Mutations in a nanobody designed against a bacterial N-acetyltransferase

The target was bacterial 2,3,4,5-tetrahydropyridine-2,6-dicarboxylate N-acetyltransferase, with the sequence: MIQSLGSHCPSIDPTAFVAENATLVGKVSVGPGASVWYGAVLRADLAAIQVGAGSNIQDNCVLHLDEGMPCLVGEGVTVGHGAILHGCTIEDNCLIGMGAILLNGAVIGRDSMVGAGALITQNTVIPAGSLVLGSPAKVKRMLTPEEVESIRRSAQEYRQMAALHQVGK

The starting binder was a nanobody, with the sequence: QVKLEESGGGLVQAGRSLRLSCAASEHLSSLYRMGWFRQAPGKERESVAVIRIEDDGTSYADSVKGRFTISRDNAKKTLYLQMNSLKPEDTAVYYCAAISKSNLSGISWGQGTQVTVSS

In silico complex, binder last:
């Protein structure tokens, strides 16, 4: 379901994949080659949601926000199944593990990995290249160059999968 | 699980045609989606053409619309890509891809076939 709120309409790049049962409401932008998977809810009723080029918002994710606190997803980001992103910023080439919860004002620095089920509390700033685990989450170490490359490869694989799912009638 | 083998690549002059084939190890009816991807030197692998096996619904990259045609032959377990009016920018390794109905989370890839278009 793609729904406008007044003059604020979802803007979806023609090359993006949006699953039929995903819900996009209000000021949502979905960039080139990005994908929004089955049952995901992106509700931009109080501020903007941006999904950068080549990023994937996997099944049953919830993206929401508060006034003055947009939800910003950079380029080449993987947001794992059932993650909750609320008023946070995720920089380029990050992997957000399934079921993670990111709260208002959280910032995930580029090339970082957030573990499954992690809780990133309000206004927490995670440095670039971090491995972050737990509830509440802590930086455990820096990622290796191979791990950073694996994040890029995962996003690429999701772009390829999305292309195979994107077949019109 | 499904094994894919591409053939039909080669060197061809611009403006000419080439037909790629992809032989599958199982009946195409067991597959959900099939497609052709390509990778030029220094670039990411990109979608070229995709077909939905159930009803032959297709999708093409803008750069190949009107020039390339994806098709299949169920009896031969083969996917085709007819490439007409070839341009130097079509030069790439072409890969066959499939998603099986029994495993929707993984993509099976062929080994690729080189297509080189000379001016």
């Amino acid at each position: 379901m793609i729904q406008s709120l007044g003059s604020h309409c979802p803007s979806i790049d023609p090359t993006a994949f949006v699953a039929e049962n995903a819900t996009l409401v209000g000021k949502v932008s979905v960039g080139p080659g990005a994908s929004v998977w089955y049952g995901a809810v992106l509700r931009a009723d109080l501020a903007a949601i941006q999904v950068g080029a080549g990023s994937n918002i996997q099944d049953n994710c919830v993206l929401h926000l508060d006034e003055g606190m947009p939800c910003l997803v950079g380029e080449g980001v993987t947001v794992g199944h059932g993650a909750i992103l609320h008023g946070c910023t995720i920089e380029d080439n990050c992997l957000i593990g399934m079921g993670a919860i990111l709260l208002n004002g959280a910032v995930i620095g580029r090339d970082s990995m957030v573990g499954a089920g992690a809780l990133i509390t309000q206004n927490t700033v995670i440095p670039a290249g971090s491995l972050v685990l737990g509830s509440p989450a802590k930086v455990k170490r820096m990622l290796t160059p191979e791990e950073v490359e694996s994040i890029r490869r995962s996003a690429q694989e999701y772009r390829q999968m999305a292309a195979l799912h994107q077949v019109g009638k | 699980q499904v094994k894919l083998e591409e053939s039909g690549g080669g060197l061809v002059q611009a403006g000419r045609s080439l037909r790629l084939s992809c032989a599958a190890s199982e009946h195409l009816s067991s597959l959900y989606r099939m497609g052709w991807f390509r990778q030029a030197p220094g670039k990411e692998r990109e979608s070229v053409a995709v077909i939905r096996i159930e009803d032959d619904g297709t999708s093409y990259a803008d750069s190949v619309k009107g020039r390339f045609t994806i098709s299949r032959d169920n009896a031969k377990k083969t996917l085709y890509l007819q490439m007409n009016s070839l341009k130097p920018e079509d030069t790439a390794v072409y890969y066959c891809a499939a998603i099986s109905k029994s495993n929707l989370s993984g993509i099976s890839w062929g080994q690729g076939t080189q297509v080189t278009v000379s001016s």

The site comprised a helical stretch near the target's C-terminus, from Q156 to Q166, and the following loop residues V167 and G168. Numbering is sequential along each chain and follows no antibody scheme. All structures and changes in binding described here were computed, not measured.

In the starting design, binder framework residues F37 and W109 lay against target Q160, with F37 also reaching A163 and L164. Binder E44 touched target Q156 and formed a salt bridge with R159. Binder V50 met target L164 and V167, while I99 and I107 in CDR3 covered target M161 and L164.

The first candidate was R33→I + R52→F. Binder R33 in CDR1 and R52 in CDR2 had rested against target L164 and V167, respectively, each hydrogen bonding to that residue's backbone. Predicted affinity fell far below that of the starting design, and no reliable binding pose emerged. Neither new side chain can donate a hydrogen bond, but the two effects could not be separated.

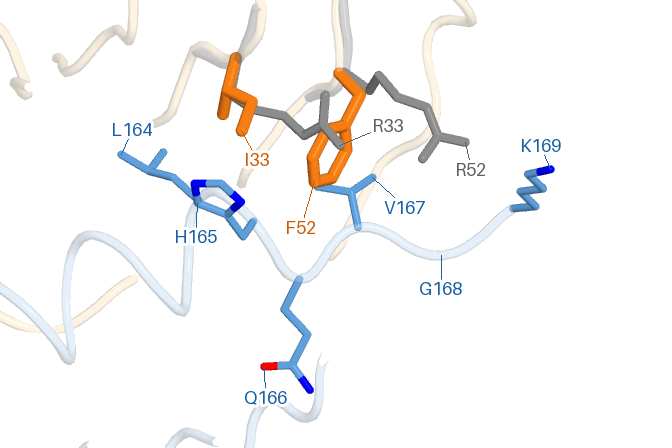
R33→I + R52→F overlaid on the earlier pose near target L164 to K169, with old side chains gray, new ones orange and target residues blue. Here and below, any dashes link polar atoms that lie close in one sampled model; a bond that most other predictions lack is treated as absent in the text.

Binder A97, at the base of CDR3, made no consistent contact with the target. Upon A97→D, the complex was predicted to form far less readily, with no convincing pose. Lost contacts could not explain this, although a charge may be poorly tolerated so near the nonpolar binding face.

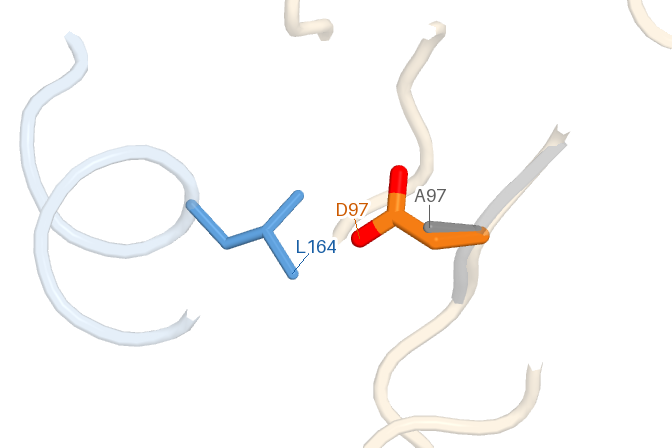
A97→D overlaid on the earlier pose, beside target L164.

G57→I + S59→D altered CDR2, where G57 had grazed target V167 and S59 had grazed Q166 and V167. The model indicated a stronger interface. Binder I57 lightly touched target V167 and G168, and D59 settled against V167. Fuller coverage of this loop may have helped, though neither mutation was tested alone. Both were carried forward.

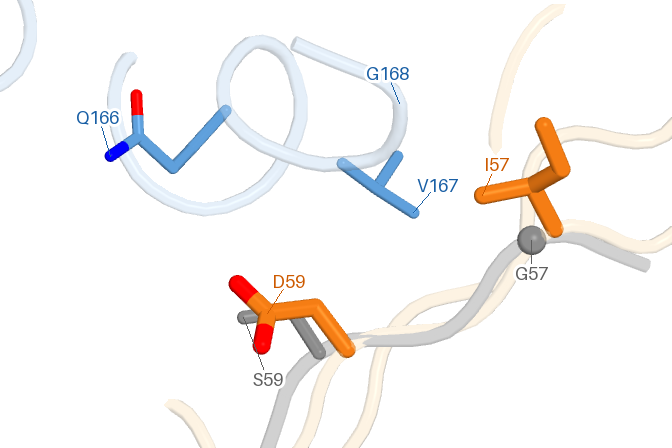
G57→I + S59→D beside target Q166, V167 and G168.

R33→I was next made alone, replacing an arginine that now touched target V167 as well as hydrogen bonding to and lying against L164. Relative to the best design so far, it was expected to bind far worse, and no dependable pose was found. The mutation was thus damaging by itself, whether through lost contacts or a poor fit of isoleucine.

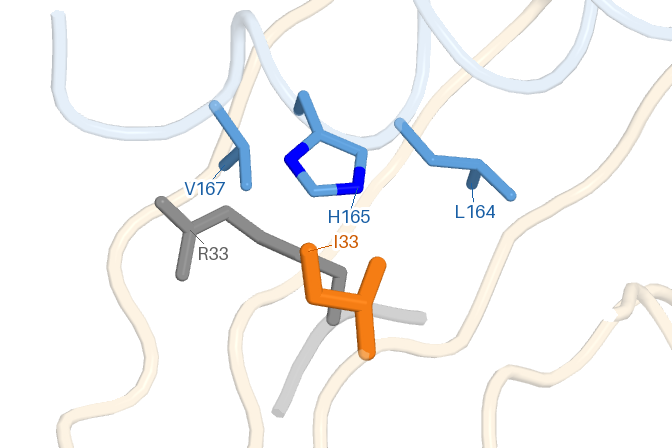
R33→I beside target L164, H165 and V167.

R52→G removed a binder side chain that, in the best design so far, only brushed target V167 and G168. By the model's reckoning, this variant was a weaker binder. G52 remained marginally in contact with V167, and binder I57 moved against that residue. The arginine apparently contributed more than its light contacts suggested, or glycine loosened CDR2.

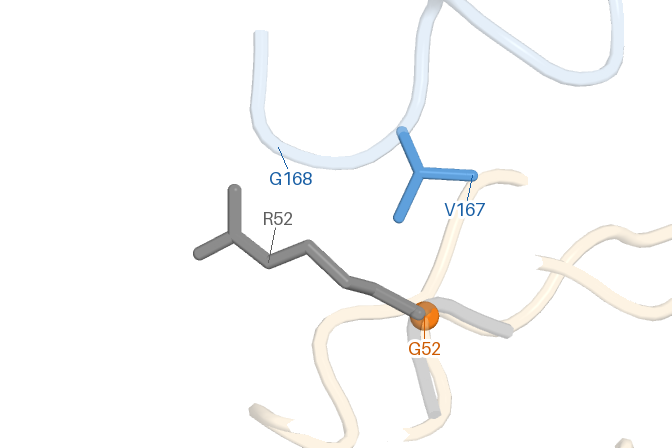
R52→G beside target V167 and G168.

Y32→L changed a CDR1 residue that just reached target H165. According to the prediction, the binder was about as good at holding the target as before. L32 made no lasting contact, while binder R52 drew closer to target V167. The tyrosine's contact seemed dispensable, but the mutation was not kept.

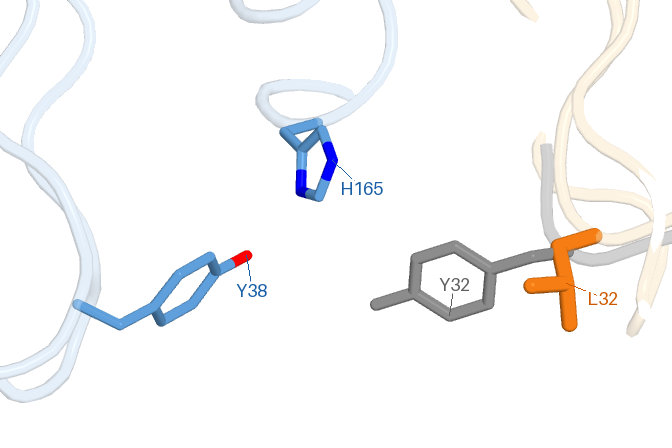
Y32→L with target Y38 and H165.

M34→F + G35→P replaced two CDR1 residues that each lightly touched target L164. Predicted affinity stood far below that of the best design so far, and the binder could not be placed with confidence. Position 34 usually points into the nanobody core, and proline disrupts β-strands, so the fold may have been disturbed.

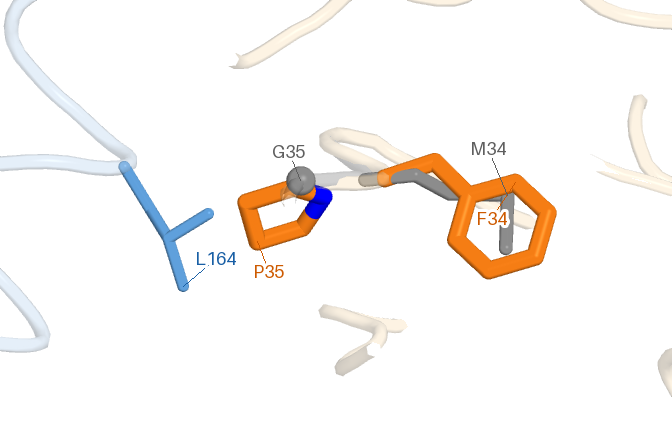
M34→F + G35→P overlaid on the earlier pose, beside target L164.

M34→N + G35→N put polar side chains at the same two positions bordering target L164. The modelled complex formed far less readily, again without a reliable pose. Both results would fit a need for methionine in the core or for the space that glycine leaves beside L164.

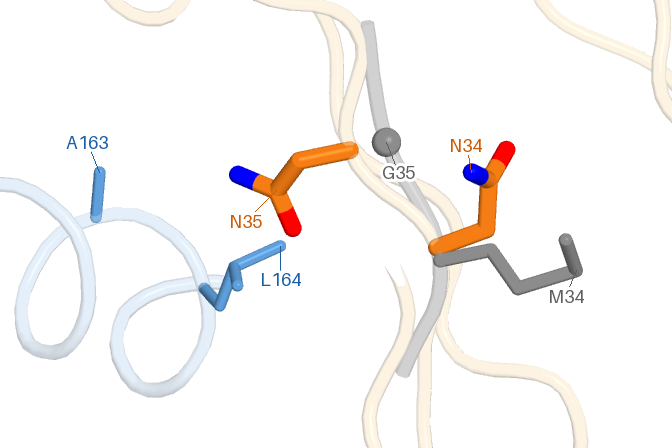
M34→N + G35→N overlaid on the earlier pose, beside target A163 and L164.

Y32→R + I99→L combined a change at the binder's slight contact with target H165 and one at its CDR3 contact with M161 and L164. The model left the strength of the interface about unchanged. R32 had no regular target contact, L99 retained both nonpolar partners, and binder R52 closed on target V167. Leucine appeared to be accommodated, but the pair was not retained.

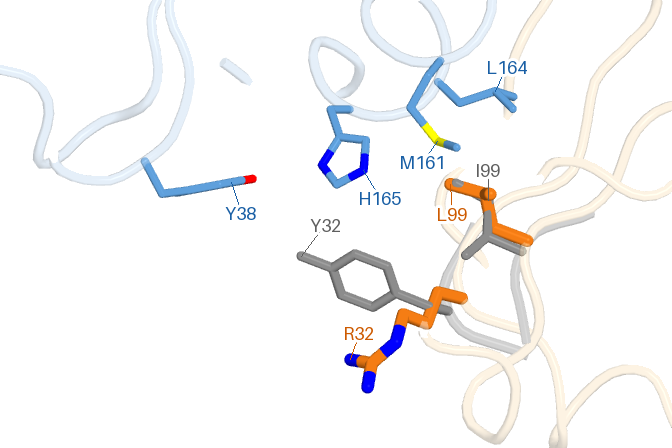
Y32→R + I99→L with target Y38, M161, L164 and H165.

R33→Y + I51→L replaced the arginine bonded to target L164 and a CDR2 residue that skimmed V167. This candidate was predicted to bind far worse than the best design so far and had no credible pose. A rigid ring at position 33 may have crowded the target helix, though a contribution from I51→L could not be excluded.

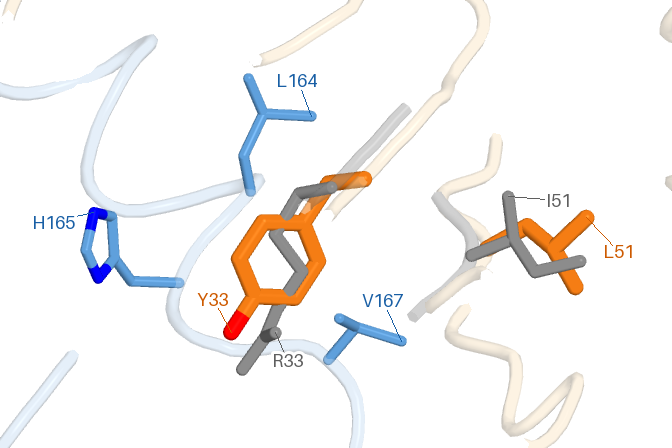
R33→Y + I51→L beside target L164, H165 and V167.

R33→Y + R52→S exchanged both binder arginines, the first bonded to target L164 and the second at the edge of V167 and G168. The variant was computed to be a much weaker binder, with no trustworthy pose. Tyrosine at 33 was common to this candidate and the previous one, but shortening residue 52 had also been costly.

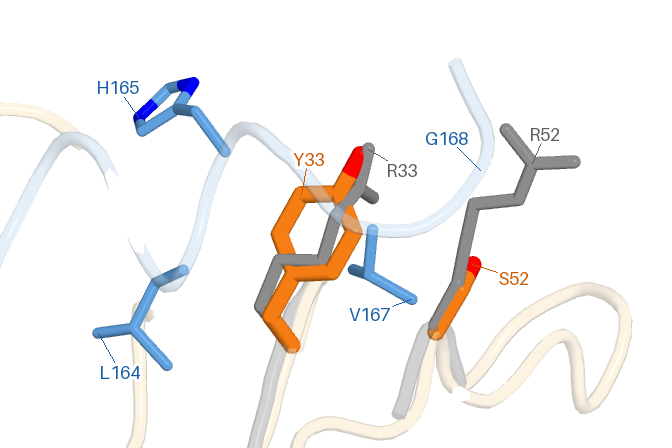
R33→Y + R52→S overlaid on the earlier pose, beside target L164, H165, V167 and G168.

I99→L was then made alone, at the binder position lying against target M161 and L164. According to the prediction, it made the binder better at holding the target, and it was carried forward. L99 touched the same residues, so its different branching probably fitted them better. Y32→R may have masked this benefit earlier.

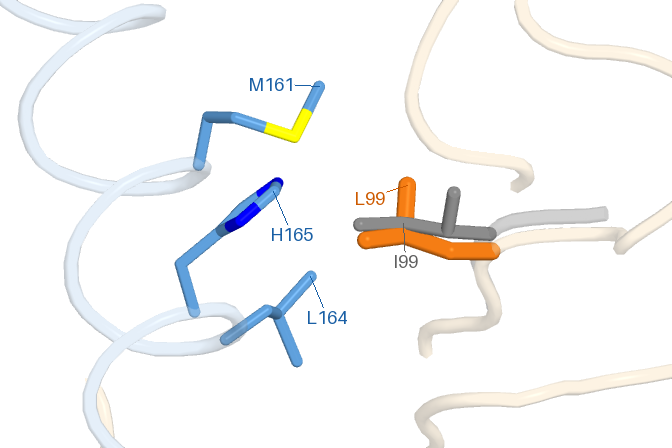
I99→L beside target M161, L164 and H165.

V50→I + T58→R modified CDR2, where V50 lay against target L164 and V167 and T58 just reached V167. Predicted affinity stood roughly level with that of the best design so far. Both new residues kept the old contacts, suggesting that the added bulk found nothing further to engage. Neither was adopted.

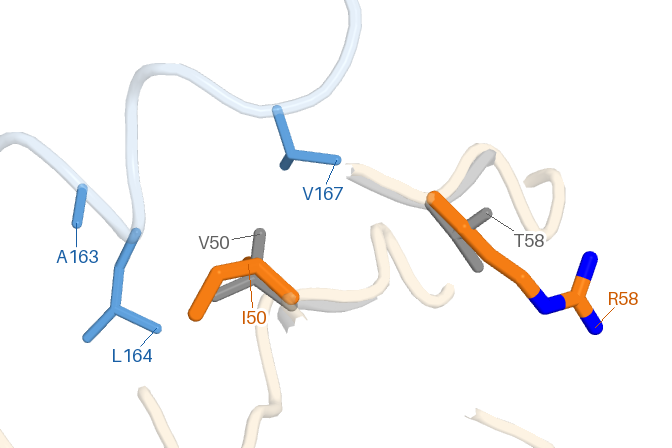
V50→I + T58→R beside target A163, L164 and V167.

R52→Y placed an aromatic ring where the binder's arginine brushed target V167 and G168. The complex was predicted to form far less readily, and no reliable pose remained. Together with the glycine result, this suggested that the target loop suits a long, flexible side chain able to reach its backbone.

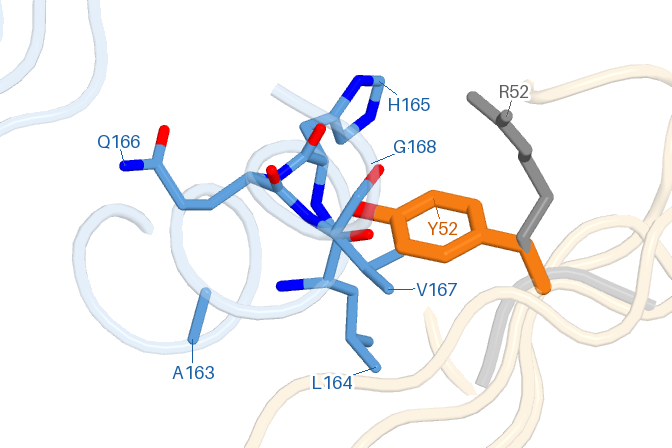
R52→Y overlaid on the earlier pose, beside target A163 to G168.

R33→V + G106→S replaced the arginine that bonded to target L164 and touched V167, along with a CDR3 glycine that grazed M161. The model indicated a stronger interface, and both mutations were carried forward. V33 lay against L164 without the hydrogen bond or the V167 contact, and S106 still only grazed M161. The bond was therefore not essential in this design. Valine may fit where isoleucine and tyrosine did not, but the contacts did not explain the gain, and G106→S or the earlier I99→L may have played a part.

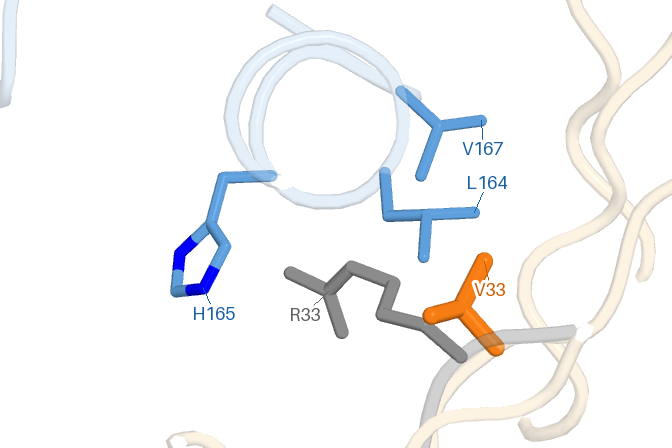
R33→V beside target L164, H165 and V167.

S105→H + S106→K enlarged two CDR3 residues at the fringe of target M161. Relative to the best design so far, the candidate was expected to bind about the same. Both new side chains still made only glancing contact with M161, consistent with largely exposed positions. The serines were kept.

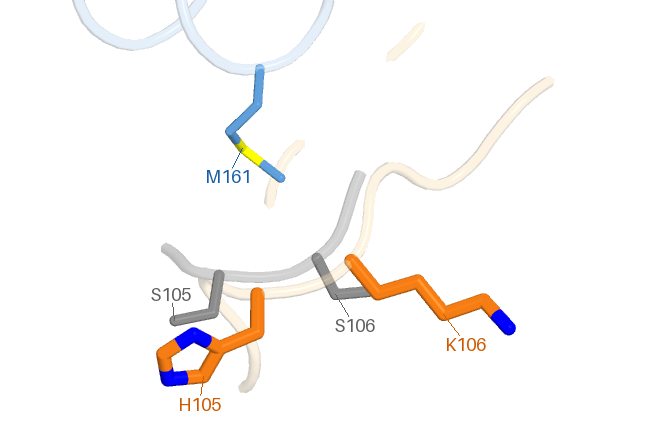
S105→H + S106→K beside target M161.

The best design overall carried R33→V + G57→I + S59→D + I99→L + G106→S. It was predicted to bind far better than the starting design, with moderate confidence in the modelled interface. Its sequence was: QVKLEESGGGLVQAGRSLRLSCAASEHLSSLYVMGWFRQAPGKERESVAVIRIEDDITDYADSVKGRFTISRDNAKKTLYLQMNSLKPEDTAVYYCAALSKSNLSSISWGQGTQVTVSS

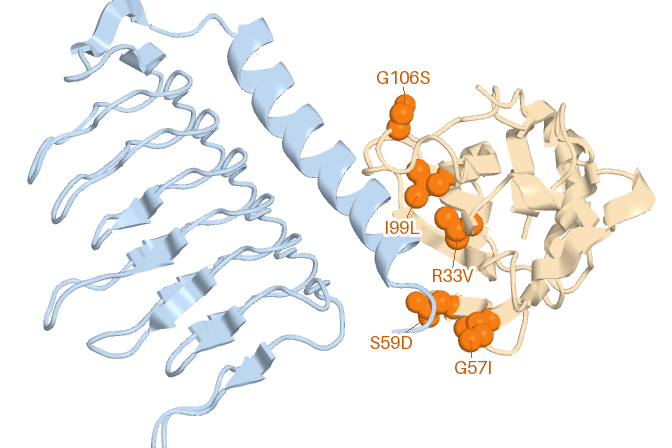
The final complex, with the target pale blue, the binder pale orange and side chains that differ from the start as orange spheres.

The predictions favored a nonpolar surface around target L164, supplied by binder V33, F37, V50, L99 and I107, with leucine preferred to isoleucine against M161. Binder F37, I107 and W109 covered target Q160, and E44 paired with target R159, although these positions were never varied. At target V167, the predictions favored binder R52, which hydrogen bonded to its backbone in the final model, and the I57 and D59 pair. Valine at 33 was favored in combination with S106, while binder positions 32, 58, 105 and 106 tolerated change. The changes to avoid were isoleucine or tyrosine at 33, very small or aromatic residues at 52, aspartate at 97, and joint replacement of M34 and G35.